Client: The target is a ThiS family protein from Candidatus Methanoperedenaceae, possibly one domain of it.
Target sequence: MKVKINYDYSQQALLGKEDEVEVAENTTLGELLAQIDARIIEIGEKKNIDVSGLYMLRNEELGCIVAINKKPPENLLKYKLQNGDEIDIVFGFCGG
Starting nanobody, numbered straight along the chain: QVQLVESGGGSVQAGGSLRLSCAASGQAIRFATFGWFRQAPGKEREGVAALRVSDDTTYYADSVKGRFTVSLDNAKNTVYLQMNSLKPEDTALYYCAANYVVYGDYLSVSSYKYWGQGTQVTVSA

Folding the sequences together gives this model.
């Protein structure tokens, strides 16, 4: 199944404005964000730059605002992604 | 981003039990899927068991169902493989593996990005 993720402005120099991501059935928001954060870390290491301000998960909690289809996700990081979901990432109002 | 260190291997007689441990460290461990794999001499590495942490779903190879149990201790960030009723055929180097999003088969080597060094299990007749 496919989902669309729109990155925060601060992430876009590294990740681009948006991605269309194919995910396995029953993938959760937390698993997807963890995978993307791992990619952010790898890019930062390869380019020898500090990317720690760009992570979406912090101490295994949500460290940014996330909207799914313009609404906060039910069950937060345990929300099961659905085909065609649109995910918006917003930094600056981070809370657990 | 996940570092994995296996321990608990050793020698045991057939019918015995061992518990392998996989100490996990790194970012977002609780959103990972963990797999146990094994490789006997002259054979390809094969999937044994897997645990998807987000929903506690487990997967087992048919050859180990009912004998092996995979589990996680969140407080210690440690994944276990409890191996009971061990057979000489279980003799292998056992590996812990991890990934965040797993496509396709949870027991496939290609589904996992992060790997430990392995721990030896030897089962005598």
């Amino acid at each position: 199944m496919k989902v669309k993720i729109n990155y925060d402005y601060s992430q876009q120099a590294l990740l681009g404005k948006e991605d269309e991501v194919e995910v396995a059935e029953n993938t959760t928001l937390g698993e997807l964000l963890a995978q993307i954060d791992a990619r952010i870390i790898e890019i930062g290491e390869k380019k020898n730059i500090d990317v720690s301000g760009l992570y979406m998960l912090r101490n295994e909690e949500l460290g940014c605002i996330v909207a799914i289809n313009k609404k906060p996700p039910e069950n937060l990081l345990k929300y099961k992604l659905q085909n065609g979901d649109e995910i918006d990432i917003v930094f600056g109002f981070c809370g657990g | 981003q996940v570092q994995l260190v296996e321990s608990g291997g050793g020698s045991v007689q057939a019918g015995g039990s061992l518990r392998l441990s996989c100490a996990a460290s790194g970012q977002a461990i609780r959103f990972a899927t963990f797999g146990w794999f094994r490789q006997a001499p002259g054979k390809e590495r094969e999937g044994v068991a897997a645990l998807r942490v987000s929903d506690d779903t487990t997967y087992y190879a048919d050859s180990v169902k009912g004998r092996f149990t995979v589990s996680l201790d969140n407080a210690k960030n440690t994944v276990y493989l409890q191996m009971n009723s061990l057979k000489p055929e279980d003799t292998a180097l056992y590996y812990c593996a991890a990934n965040y999003v797993v496509y396709g088969d949870y027991l496939s080597v290609s589904s996992y990005k992060y790997w430990g060094q392995g721990t030896q299990v030897t089962v005598s007749a």
Every structure and outcome discussed here is computed, with the binding interface judged from predicted models, not measured in a laboratory.

Client: Is binding lost with Y103T, in the binder's CDR3?

Consultant: No, it's predicted to be gained, and T103 joins the baseline. Y103 hydrogen-bonds through its side chain to the backbone of target E22 and lies against E22 and V23. T103 keeps only the V23 contact. The gain therefore comes despite fewer contacts, and the contacts don't explain it.

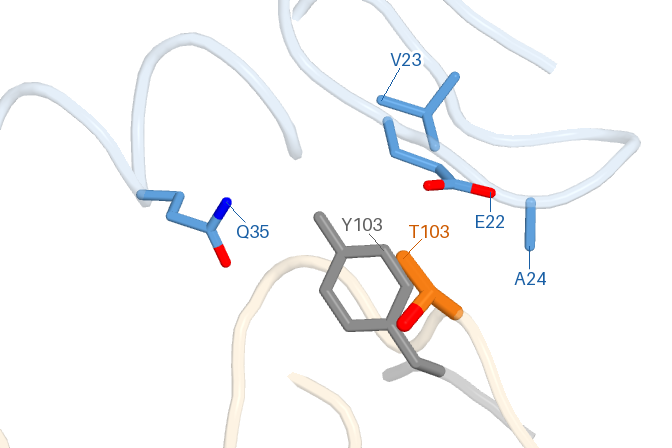
Y103T, with the old side chain in gray, the new one in orange and target residues E22, V23, A24 and Q35 in blue. Dashes in these pictures mark polar contacts in a single prediction; the text goes by what most predictions agree on, which may be fewer bonds.

Client: Does N99Q, also in CDR3, strengthen, weaken or preserve binding, by your best estimate?

Consultant: It preserves it, by this computed estimate, so the baseline stays as it is. N99 makes only slight contact with target Q35, and so does Q99. Both are polar amides, differing mainly in length, so a small effect is plausible. Elsewhere, the binder's Q27 picks up a hydrogen bond to the backbone of target L57.

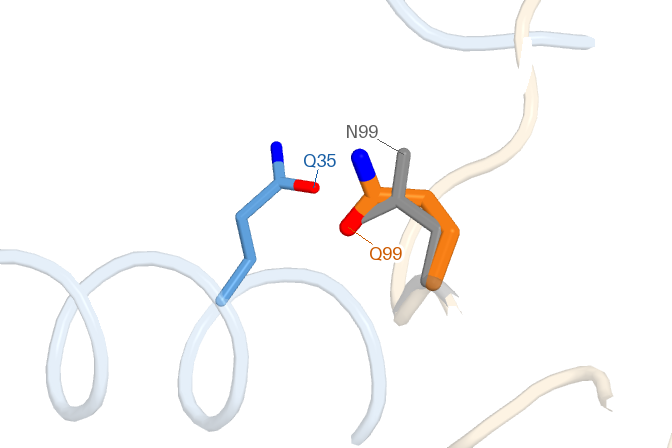
N99Q beside target residue Q35.

Client: Explain whether the A28Y/I29L design gains or loses affinity compared with the baseline. Both positions are in CDR1.

Consultant: It gains affinity, by prediction, and both swaps are carried forward. A28 grazes A34, L57 and E60 on the target. Y28 packs firmly on A34, D37 and L57 and hydrogen-bonds to D37. Residue 29 sits at the edge of E60 before and after. A likely reason is that tyrosine offers both an aromatic face for the nonpolar residues and a hydroxyl for D37, but the swaps are tested only together, so the credit isn't settled.

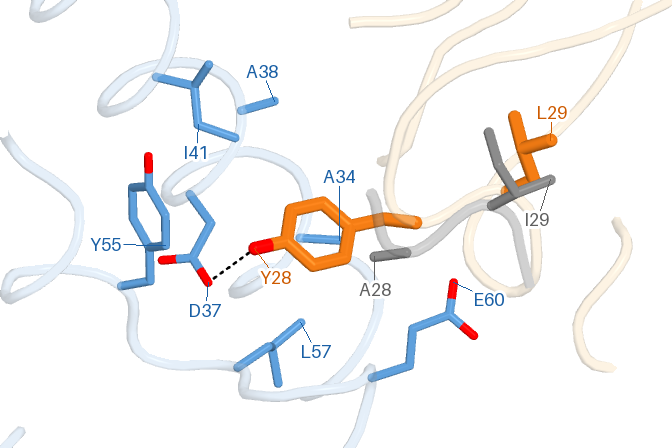
A28Y and I29L near target residues A34, D37, A38, I41, Y55, L57 and E60.

Client: Which better describes the S54G design, changed in CDR2: a stronger binder than the baseline, or a weaker one?

Consultant: Neither; it is predicted to bind about equally well, and S54 stays in the baseline. S54 hydrogen-bonds to target E31, while G54, with no side chain, has no lasting contact there. That hydrogen bond probably contributes little by itself.

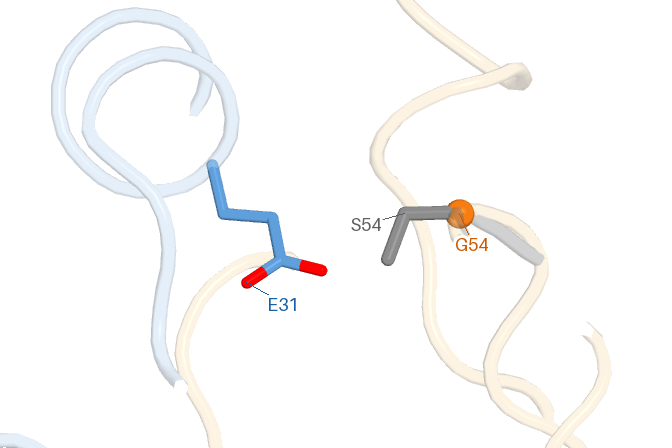
S54G beside target residue E31.

Client: Does F31L/T103L, one swap in CDR1 and one in CDR3, tend to improve or spoil binding?

Consultant: It tends to spoil it, and by a large margin in the predictions, so the baseline is unchanged. F31 reaches across G30, E31, A34, L57, E60 and L77 of the target; L31 touches only G30 and A34. Meanwhile L103 gains packing on E22 and V23, where T103 has only light contact. The smaller, non-aromatic side chain at 31 may leave the nonpolar patch poorly filled, though the pair doesn't isolate either swap.

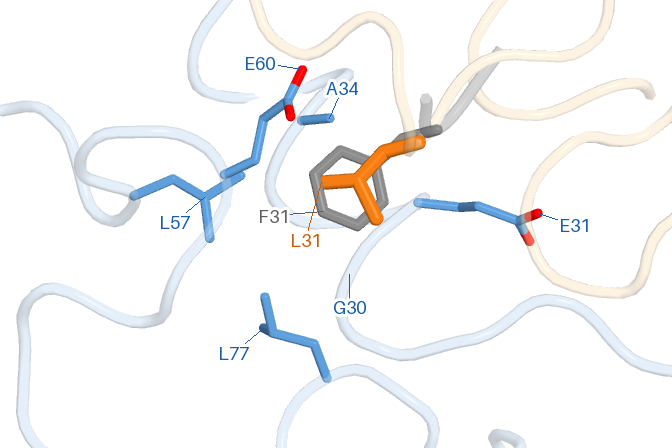
F31L near target residues G30, E31, A34, L57, E60 and L77.

Client: Is binding lost with R52N/S54R, both in CDR2?

Consultant: Yes, binding is predicted to fall sharply, and the baseline stands. R52 forms a salt bridge with target E31 and hydrogen-bonds to the backbone of N26. The model can't place the new design reliably, so its contacts can't be read. N52 carries no charge to pair with E31, which may matter. R54 does bring a positive charge nearby, but evidently that doesn't rescue the pair.

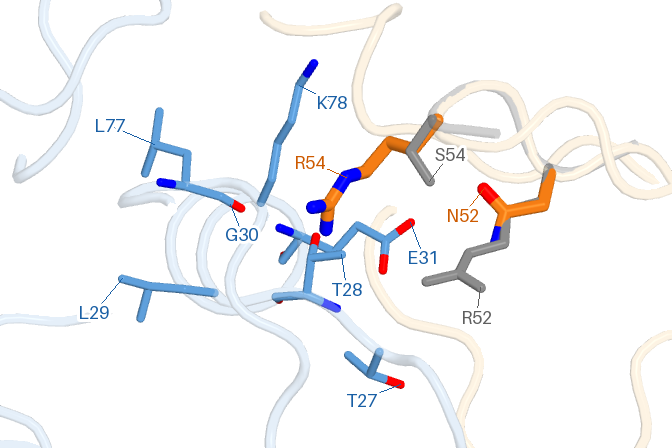
R52N and S54R, laid onto the earlier design's pose, near target residues T27, T28, L29, G30, E31, L77 and K78.

Client: What is your best estimate for Y100K/V101N in CDR3: stronger, weaker or preserved binding?

Consultant: Much weaker, by this computed estimate; neither swap is kept. Y100 packs on A34, Q35 and A38, and V101 nestles among V23, T27, E31, L32 and Q35, with its backbone hydrogen-bonded to Q35. The new design has no dependable placement. Putting a charge and a polar amide where an aromatic and a nonpolar side chain sit probably suits this surface badly, but the two effects can't be separated.

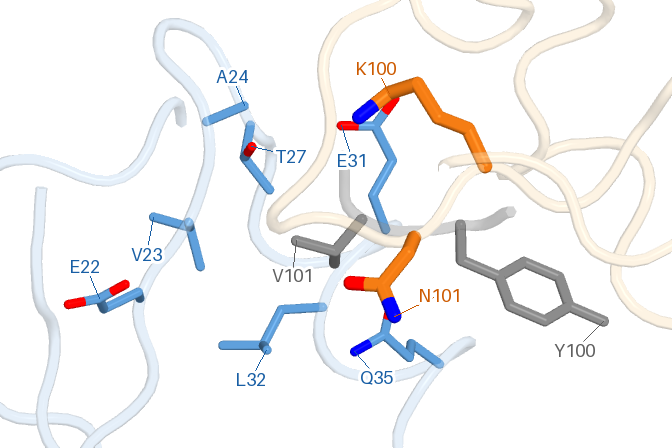
Y100K and V101N near target residues E22, V23, A24, T27, E31, L32 and Q35.

Client: Does the R52L/V102Q design gain or lose affinity against the baseline? It joins a CDR2 swap to a CDR3 swap.

Consultant: It loses a great deal of predicted affinity, and the baseline holds. R52 has its salt bridge with E31, while V102 pairs backbone to backbone with target A24. Again the predicted placement is unreliable, so no new contacts can be trusted. L52 can't form the salt bridge, a plausible part of the loss, but V102Q may contribute too.

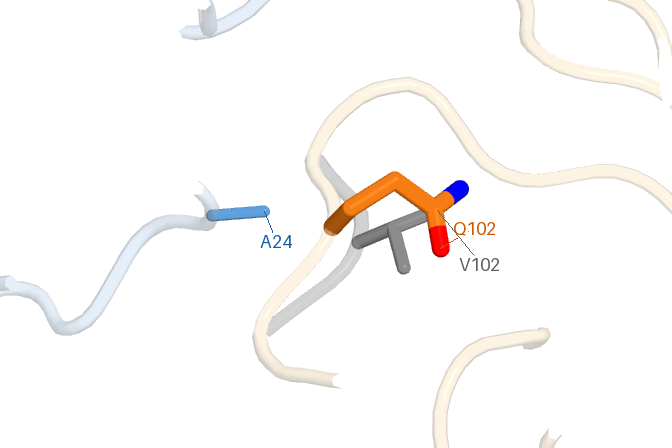
V102Q beside target residue A24.

Client: Is the Y100Q/Y114R design, with both swaps in CDR3, a stronger binder than the baseline or a weaker one?

Consultant: A far weaker one, by prediction, so both tyrosines stay. Q100 still packs on A34 and Q35 but loses A38. Y114 hydrogen-bonds to target E42, whereas R114 finds no stable partner, even though its charge could suit a glutamate. The loss of aromatic surface at 100 may be part of the cause; the pair leaves the shares unknown.

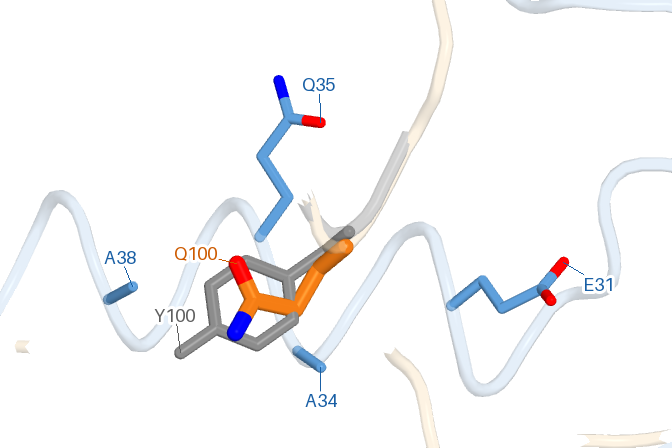
Y100Q near target residues E31, A34, Q35 and A38.

Client: Does N99Y, back at the CDR3 position tried earlier as glutamine, improve or spoil binding?

Consultant: It seems to do neither in the predictions, and N99 remains. Y99 packs on target Q35, where N99 has only a light touch. Other contacts shift as well: the binder's R30 loses a salt bridge with E60 and R52 no longer packs on N26, while Y28 gains a hydrogen bond to the backbone of L57. Gains and losses may simply offset each other.

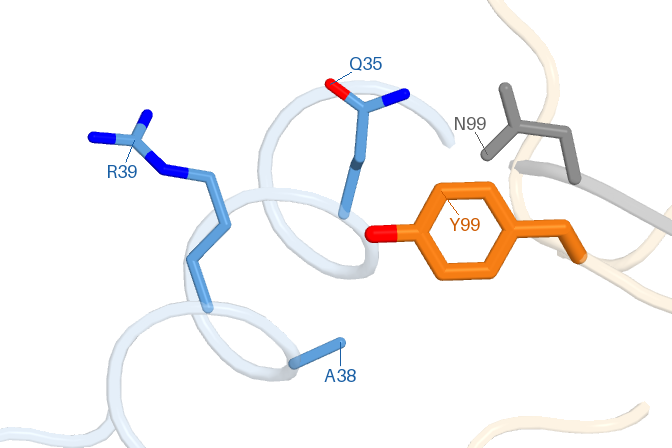
N99Y near target residues Q35, A38 and R39.

Client: Is binding lost with S54K/V101I, in CDR2 and CDR3?

Consultant: Yes, heavily, according to the predictions, and the baseline doesn't move. K54 trades the hydrogen bond with E31 for one to the backbone of N26, plus packing on T28. I101 keeps every contact V101 has. The binder's R30 loses a salt bridge with E61, and V102 its backbone pairing with A24. These changes don't clearly account for so large a drop.

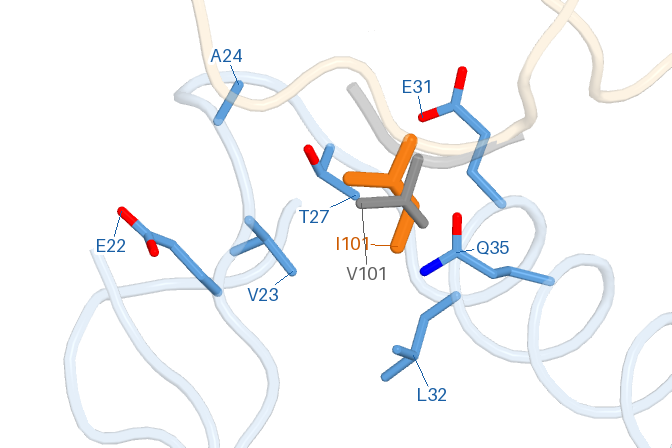
V101I near target residues E22, V23, A24, T27, E31, L32 and Q35.

Client: And R52L by itself: does it strengthen, weaken or preserve binding, by your best estimate?

Consultant: It weakens it, by this computed estimate, so R52 stays. L52 still packs on target N26 but gives up both the hydrogen bond to that residue's backbone and the salt bridge with E31. Losing the positive charge opposite a glutamate is a likely reason. With no second swap involved, this is the clearest evidence for arginine here.

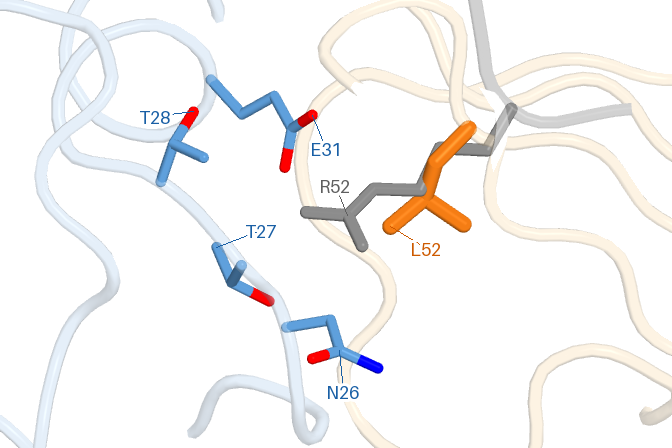
R52L near target residues N26, T27, T28 and E31.

Client: Explain whether L29R/V101H, in CDR1 and CDR3, gains or loses affinity compared with the baseline.

Consultant: It loses affinity, by a wide margin in the predictions, and is set aside. L29 only skims E60, while V101 is packed against V23, T27, E31, L32 and Q35. The new design can't be placed with confidence. Histidine is bulkier and more polar than valine, which may not suit that contact, but L29R could be equally to blame.

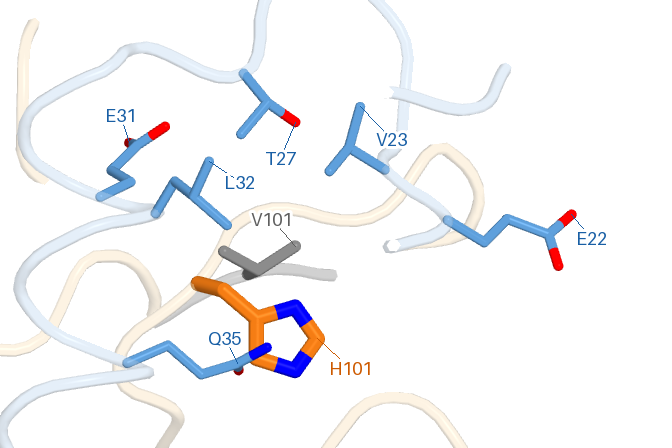
V101H, laid onto the earlier design's pose, near target residues E22, V23, T27, E31, L32 and Q35.

Client: Which describes S54V/S111G better, a stronger binder than the baseline or a weaker one? The swaps are in CDR2 and CDR3.

Consultant: A stronger one, by prediction, and both swaps enter the baseline. V54 packs on target E31 in place of the serine's hydrogen bond. Residue 111 has no stable target contact before or after. Valine's nonpolar bulk may pack better against the carbon chain of E31, but S111G could also help indirectly, so the credit stays shared.

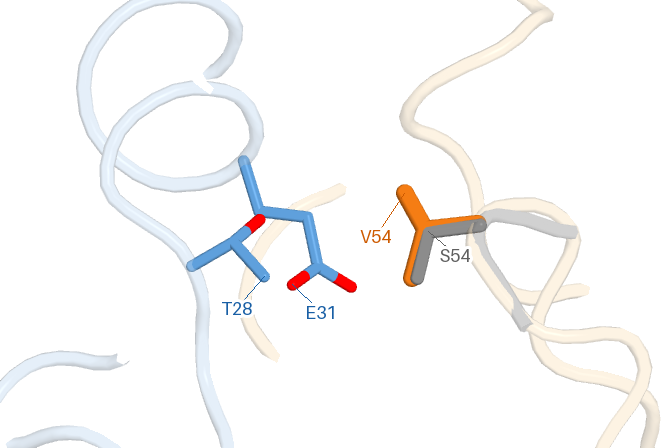
S54V near target residues T28 and E31.

Client: Does T33L, in CDR1, improve or spoil binding?

Consultant: It tends to spoil it, severely in the predictions, and T33 is retained. T33 merely brushes target E31, yet with L33 the model finds no reliable placement. A larger, nonpolar side chain may not fit here, but the few contacts of T33 don't explain the size of the loss.

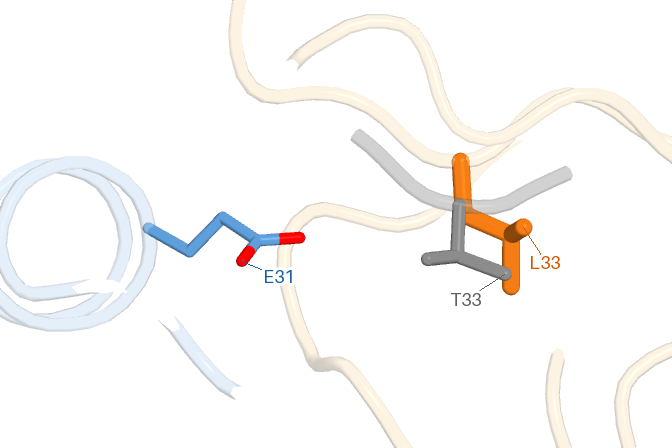
T33L beside target residue E31.

Client: Is binding lost with K113T/Y114W, late in CDR3?

Consultant: Yes, it is predicted to drop steeply, and the baseline stays. K113 has a salt bridge with target E42, and Y114 hydrogen-bonds to the same residue. T113 makes no lasting contact, and W114 packs on A38 instead. Losing both polar links to E42, including the charge pair, probably hurts, though the swaps aren't separated.

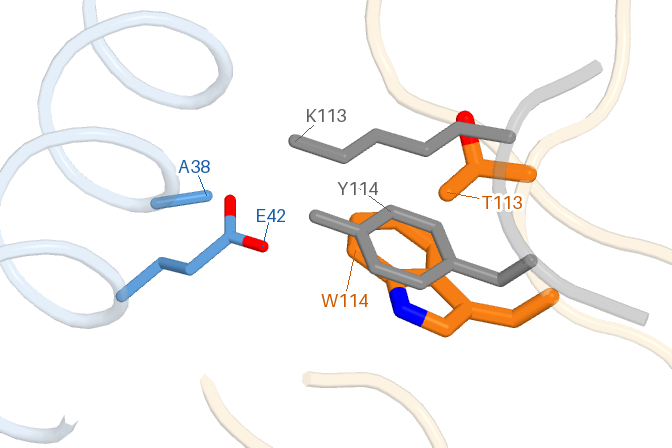
K113T and Y114W near target residues A38 and E42.

Client: Which design is the best overall?

Consultant: The current baseline, carrying A28Y, I29L, S54V, Y103T and S111G. It is predicted to bind far better than the starting nanobody, with a confidently modelled interface.
Final design: QVQLVESGGGSVQAGGSLRLSCAASGQYLRFATFGWFRQAPGKEREGVAALRVVDDTTYYADSVKGRFTVSLDNAKNTVYLQMNSLKPEDTALYYCAANYVVTGDYLSVSGYKYWGQGTQVTVSA

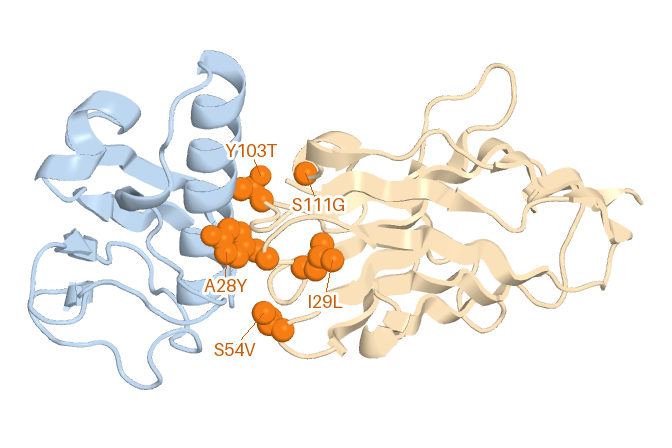
The whole final complex, with the target in pale blue, the binder in pale orange and the side chains that differ from the start as orange spheres.

Client: So what does this target want from a binder?

Consultant: The predictions favor nonpolar and aromatic side chains at the center, ringed by charges that answer the target's glutamates. F31 covers G30, E31, A34, L57 and L77, and Y100 covers A34, Q35 and A38; the smaller or polar replacements tried there all sit in losing pairs. Y28 adds packing and a hydrogen bond to D37, though it arrived with I29L.

For charge, R52 facing E31 has the firmest support, since R52L alone weakens predicted binding. K113 and Y114 both engage E42, and R30 engages E60, a contact never tested by swapping R30 itself.

V101 is best left alone: asparagine, histidine and even isoleucine appear only in losing pairs. T33 is best kept small and polar. At 54, glycine is neutral and valine looks favorable alongside S111G, while arginine and lysine come with large losses. At 103, threonine beats tyrosine, and leucine is unproven. Position 99 is tolerant, with glutamine and tyrosine both leaving predicted binding about the same.

What to avoid, then, is trimming the aromatics, removing the positive charge at 52, or assuming that an extra contact means tighter binding.